Student: The target is a glucosaminidase domain-containing protein from Chitinophaga.

Target sequence: MKKFKPVSVELMQETGIPASVILGVAMLESGTGTSRNARLLHNHFGIVGKNNIHQIKPGTRSRYKQYANDLASYEHFVAVLAKKKWFNNLKGNNQFAVWLKHMNHSGYSSAGHEWIRRVTNIINSHKLYKLDEGMDSVARGSSWLTVGAPPTTDDQ

Starting minibinder sequence: MTKEKFYEIARKFRKEAREKLGYNAIELLLKFYSGGNFEESMKYFEKFLKNPKGKEILKELLKQ

All structures and binding effects here are predictions, with no binder made or tested.

The first round is A25→T, at a binder loop residue with no lasting target contact. What is the predicted consequence for binding?

Tutor: Enhanced binding, so the change is kept. T25 rests against target E14 and hydrogen-bonds to it, while binder R18 and L29 also close in on E14 and binder K15 pairs with target E10. Threonine's hydroxyl probably gives the E14 carboxylate a partner that alanine cannot.

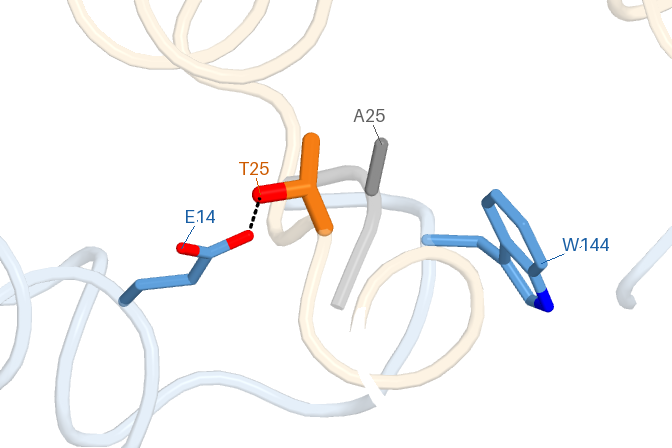
A25→T near target E14 and W144, with the old side chain gray, the new one orange and target residues blue. Dashes in these pictures mark polar contacts in a single prediction; the text follows the consensus of the predictions, so the two can differ.

Student: Binder N24, in the same loop, hydrogen-bonds to the backbone of target V138 and G141 and lies against S142 and S143. What does N24→G do to complex formation?

Tutor: It is predicted to be strongly disfavoured, with no reliable bound arrangement. Glycine has no side chain to make hydrogen bonds, and it may also loosen the loop.

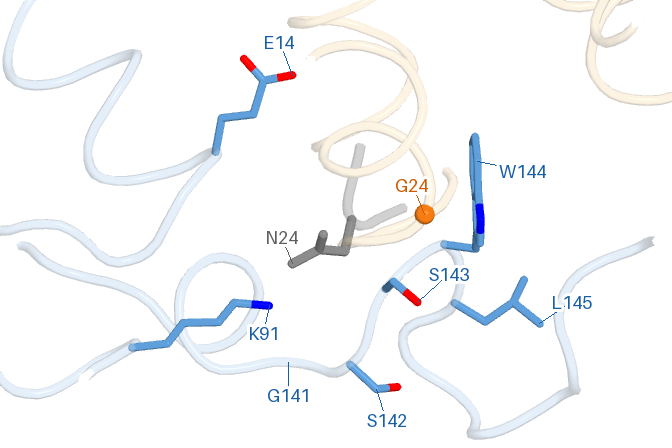
N24→G, laid onto the earlier complex, near target G141, S142 and S143.

Student: Binder R14, in the first helix, forms salt bridges with target E14 and E75. Does R14→S bind more tightly or more loosely than the parent sequence?

Tutor: Far more loosely, by prediction, and no convincing complex emerges. Serine is short and neutral, so it presumably leaves these acidic residues without a positive partner.

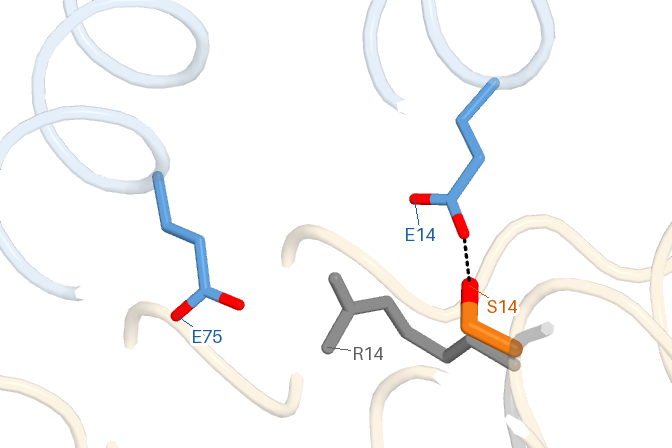
R14→S with target E14 and E75.

Student: Binder K47, in the third helix, makes no regular contact with the target. Is K47→S a better or worse candidate to order?

Tutor: Worse; predicted binding drops. S47 meets target P150 and binder F48 reaches target G148, but the binder repositions and its N24 loses the hydrogen bond to target V138. The new contacts apparently fail to make up for that.

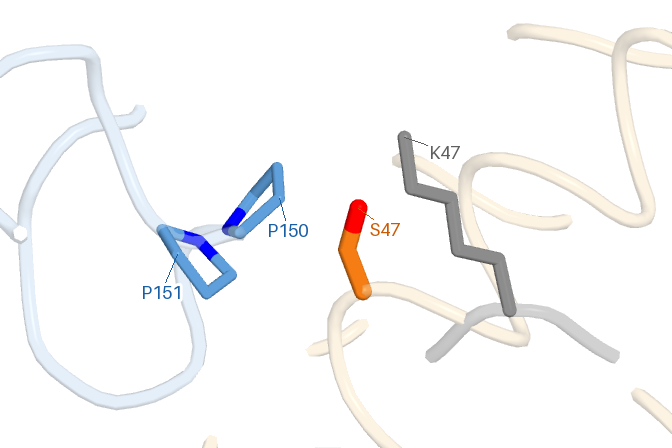
K47→S near target P150 and P151, with the old binder laid onto the new arrangement.

Student: Binder L28, in the second helix, leans on target W144. How would you classify binding after L28→S?

Tutor: Greatly decreased in the prediction, which finds no dependable placement for the binder. A small polar serine probably cannot replace leucine's hydrophobic contact with the tryptophan ring.

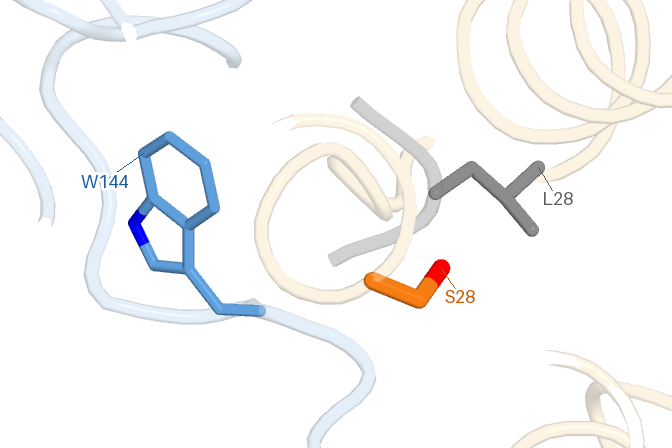
L28→S with target W144.

Student: This round combines E16→I and I26→V. Binder E16, in the first helix, has no lasting target contact; I26, in the second, sits against target T15, A82 and F87. What is the consequence?

Tutor: Enhanced binding is predicted, and both changes enter the parent sequence. I16 still makes no consistent contact, while V26 keeps target T15 and F87 and gives up A82. The smaller side chain may fit better, but this round cannot divide the credit.

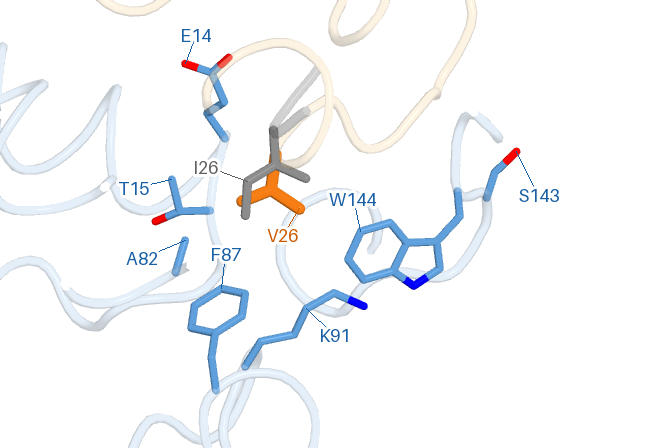
I26→V with target T15, A82 and F87.

Student: Binder F48, in the third helix, rests on target V147. What does F48→L do to complex formation?

Tutor: It is predicted to leave it about the same, so the parent sequence stays. L48 only grazes target L145; binder Y23 gains target W144, while binder L28 loses V147. The gains and losses may roughly cancel.

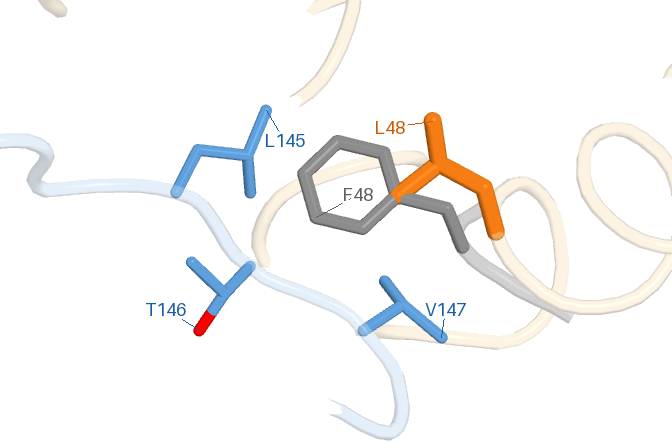
F48→L with target L145, T146 and V147.

Student: Next come N24→E and E27→M together. Binder N24 now hydrogen-bonds to the backbone of target V138 and, through its own backbone, to L145. Binder E27, in the second helix, brushes target T146 and V147. Tighter or looser?

Tutor: Much looser, as modelled, with no trustworthy bound structure. Glutamate's side chain cannot donate a hydrogen bond as asparagine's does, which makes it a suspect, though the methionine could also contribute.

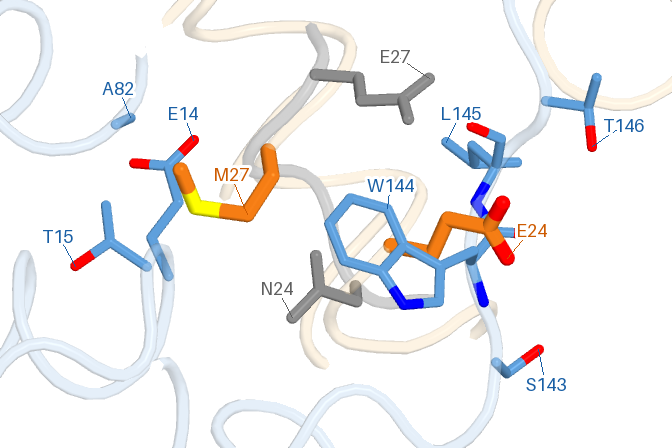
N24→E and E27→M, laid onto the earlier complex, near target W144, L145 and T146.

Student: Binder L30, in the second helix, contacts target A79, A82 and K83. Would L30→K be a better or worse order?

Tutor: Better; predicted binding improves, and K30 is carried forward. It stays against target A82 and K83, leaves A79, and hydrogen-bonds to the A82 backbone. Lysine's carbon chain probably preserves some packing while its amine reaches a carbonyl near the end of the target helix.

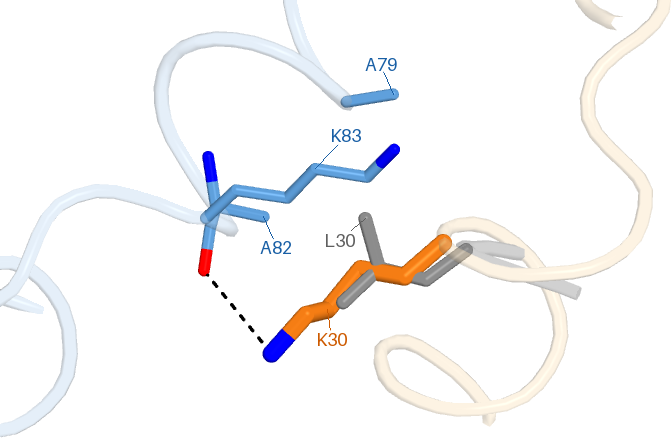
L30→K with target A79, A82 and K83.

Student: In this parent sequence, binder N24 hydrogen-bonds to the backbone of target V138. How do you classify N24→R?

Tutor: Predicted binding is sharply decreased. R24 merely skims target L145, and the binder moves: its T25 no longer nestles against target E14, L28 leaves V147, and K30 loses its bond to A82. Arginine can donate hydrogen bonds but is probably too long for this spot.

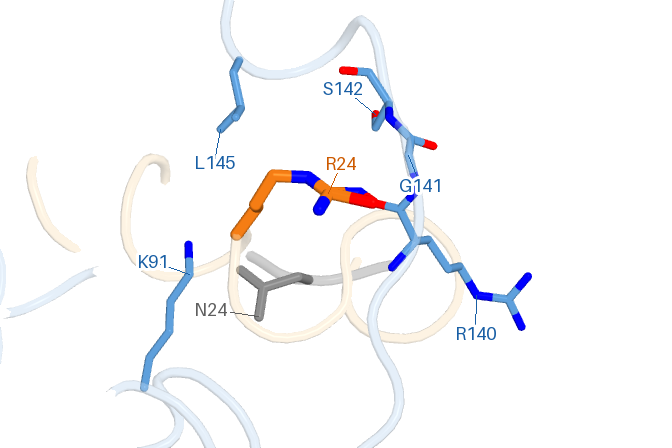
N24→R near target G141 and L145, with the old binder laid onto the new arrangement.

Student: Binder G35, in the loop after the second helix, lightly touches target K65, Y67, A72 and H76. What is the consequence of G35→Q?

Tutor: Greatly reduced binding is predicted. Q35 only brushes target K83. Binder Y33 gains a hydrogen bond to target E75, but binder S34 loses its own bonds to E75 and its contact with A72. Glycine's small size or backbone freedom probably lets this loop lie close.

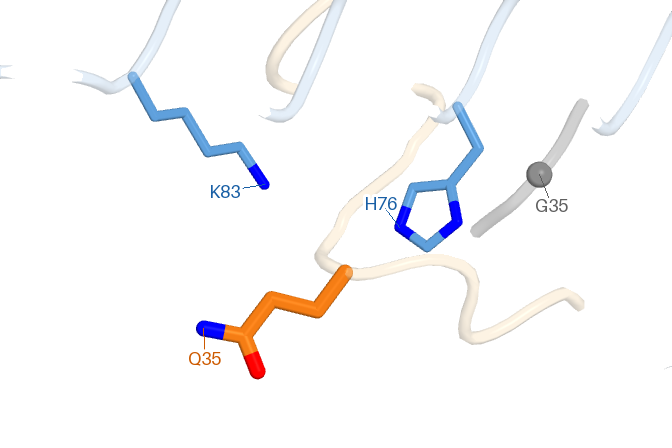
G35→Q near target H76 and K83, with the old binder laid onto the new arrangement.

Student: Binder Y33, in that loop, lies across target E75, H76 and A79. How does Y33→F affect complex formation?

Tutor: It is predicted to be essentially unaffected, and Y33 stays. F33 covers the same residues, and binder E27 picks up target A149. The ring seems to do the work, with little need for the hydroxyl.

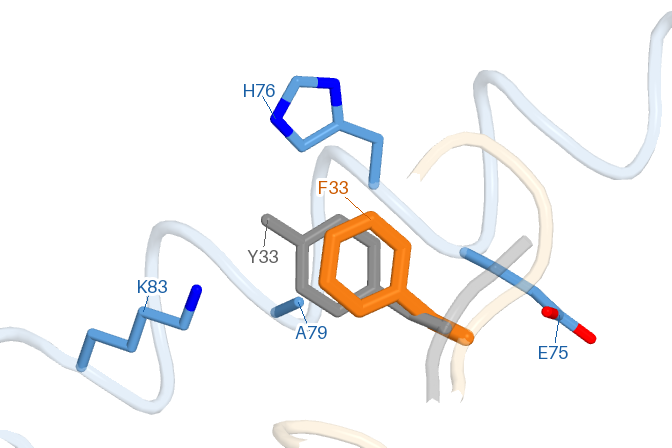
Y33→F with target E75, H76 and A79.

Student: Now R11→M with K30→R. Binder R11, in the first helix, rests against target L71 and E75; binder K30 contacts target A82 and K83 and bonds to the A82 backbone. Tighter or looser?

Tutor: Far looser, the prediction says. M11 keeps the old neighbours and adds target E10, while R30 keeps its packing but loses the hydrogen bond. Binder N24 loses its bond to target V138, binder T25 and Y33 lose some packing, and binder E19 comes near the like-charged target E10. Removing a positive charge beside an acidic patch may hurt, but neither change can be blamed alone.

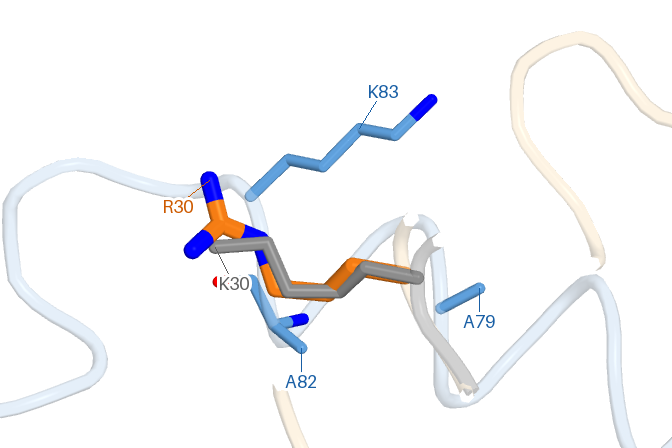
K30→R with target A79, A82 and K83.

Student: Binder I57, in the fourth helix, has no persistent target contact. Is I57→N a better or worse order?

Tutor: Much worse; predicted binding falls steeply. N57 makes no lasting contact either, yet the binder settles differently. Its F48 and K53 gain target P150 and G148, while R18 loses its salt bridge to target E14 and L28 leaves V147. Isoleucine may support the binder's own core, which a polar residue would disturb.

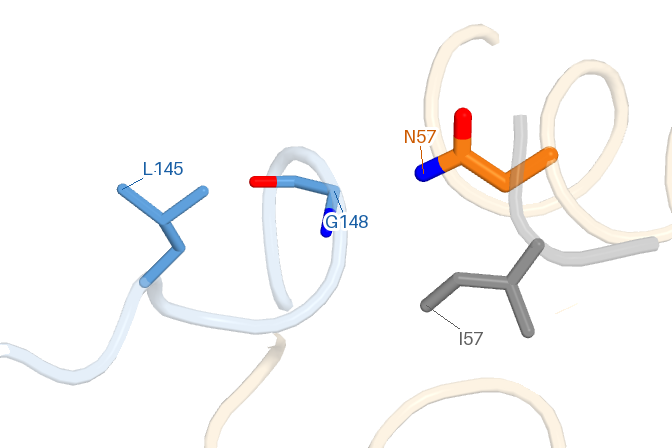
I57→N with target L145 and G148.

Student: Binder F48 still rests on target V147. How do you classify F48→Y?

Tutor: Predicted binding is increased, and Y48 joins the parent sequence. It makes only glancing contact with target V147 and G148, so the contacts do not explain the gain.

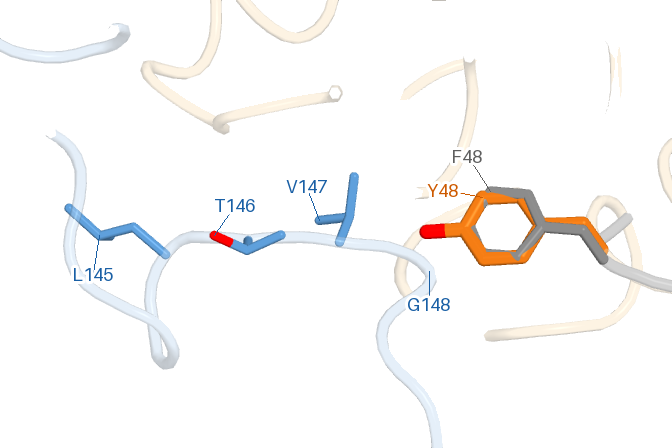
F48→Y with target V147 and G148.

Student: Binder R11 now lies against target L71 and E75 and forms a salt bridge with E75. What is the consequence of R11→G?

Tutor: Reduced binding is predicted. G11 has no lasting hold on the target. Losing both the charge and the long side chain is the likely cause, and glycine may also weaken the helix.

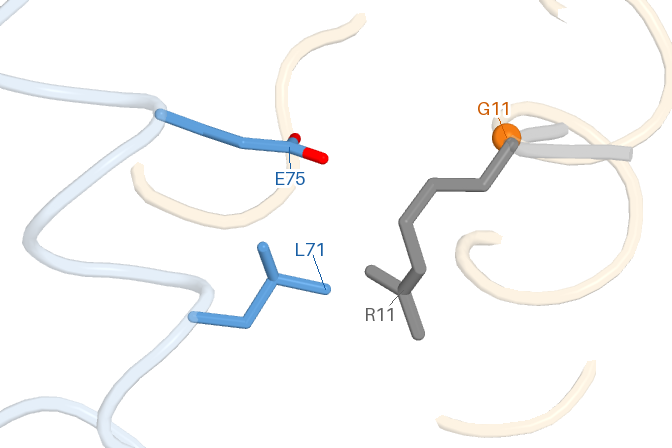
R11→G with target L71 and E75.

Student: Binder V26 sits against target T15 and F87. What does going back with V26→I do to complex formation?

Tutor: It is predicted to be disfavoured. I26 regains target A82, but binder K30 loses its hydrogen bond to that residue's backbone. The extra carbon may crowd the site. This supports valine in the present sequence, while leaving the contribution of E16→I unknown.

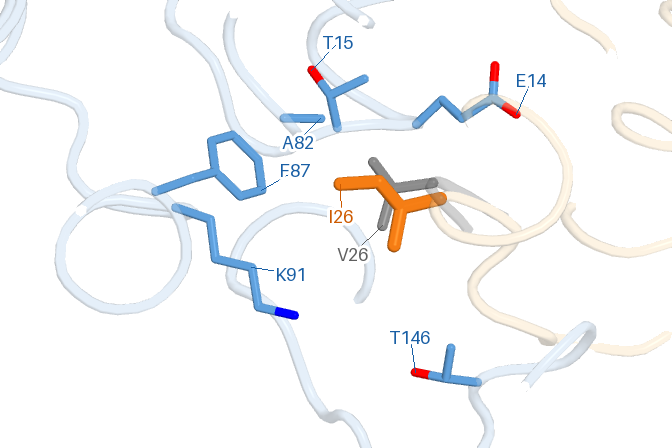
V26→I with target T15, A82 and F87.

Student: Binder N24 now hydrogen-bonds to target K91 and the V138 backbone, pairs backbone to backbone with target L145 and V147, and touches T146. Is N24→P tighter or looser?

Tutor: Looser, by prediction. P24 just brushes target V138, and binder Y23 and E27 lose target V147 and T146 respectively. Proline lacks both the side-chain amide and a backbone NH. Taken with the other replacements here, this suggests the site needs asparagine's particular reach and hydrogen bonding.

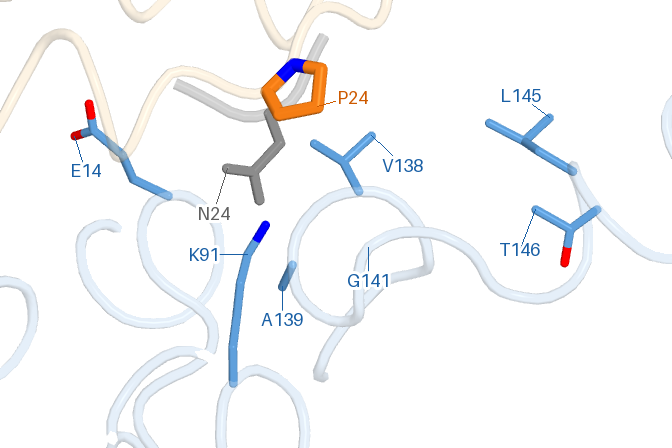
N24→P with target K91, V138, L145 and T146.

Student: This round pairs L28→V with S34→N. Binder L28 rests on target V147. Binder S34, in a loop, touches target A72 and hydrogen-bonds to E75 through both side chain and backbone. A better or worse order?

Tutor: Far worse; predicted binding drops sharply. The binder changes position, V28 meets target W144 instead, and N34 has no stable contact. Binder Y23 and N24 lose target V147, and binder E27 loses T146. Valine may be too short, or asparagine too bulky, but their effects cannot be separated.

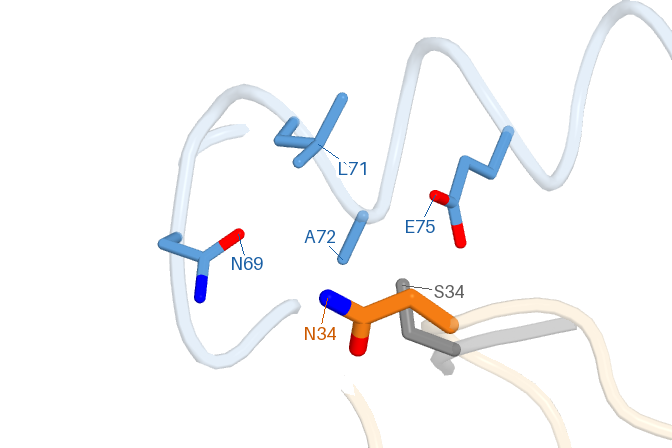
S34→N with target A72 and E75.

Student: Which design is best overall?

Tutor: The one carrying E16→I, A25→T, I26→V, L30→K and F48→Y. It is predicted to bind far better than the start, with a confidently modelled interface.

Final sequence: MTKEKFYEIARKFRKIAREKLGYNTVELLKKFYSGGNFEESMKYFEKYLKNPKGKEILKELLKQ

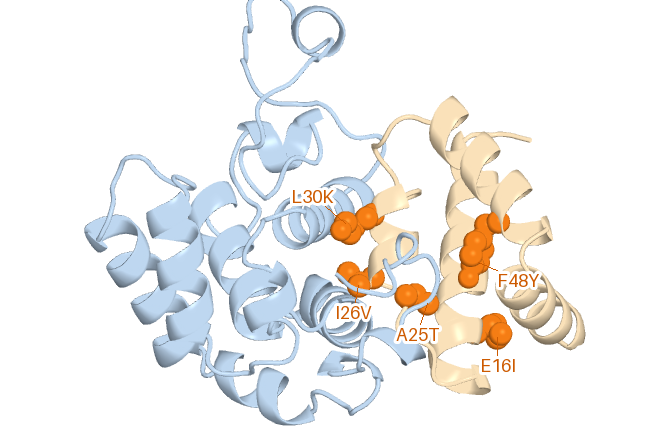
The whole final complex, with the target pale blue, the binder pale orange and side chains that differ from the start as orange spheres.

Student: What does this target want from a binder?

Tutor: The predictions favour positive side chains facing the target's acidic E10, E14 and E75: binder R14 especially, with R11, K15 and R18 alongside. Short hydroxyl residues add hydrogen bonds, binder T25 to target E14 and binder S34 to target E75.

Along the target loop containing V138 and V147, they favour asparagine at binder position 24 and leucine at 28. Against target T15 and F87, a compact valine suits position 26. Lysine at 30 reaches the target A82 backbone, and either tyrosine or phenylalanine at 33 covers target E75, H76 and A79. Tyrosine is preferred at 48, for unclear reasons.

The predictions argue against replacing binder N24, stripping the long charged side chains from 11 or 14, putting a small polar residue at 28, or adding bulk at 26 or G35. They also advise care with binder K47 and I57, since even residues without steady target contacts can alter how the whole binder sits.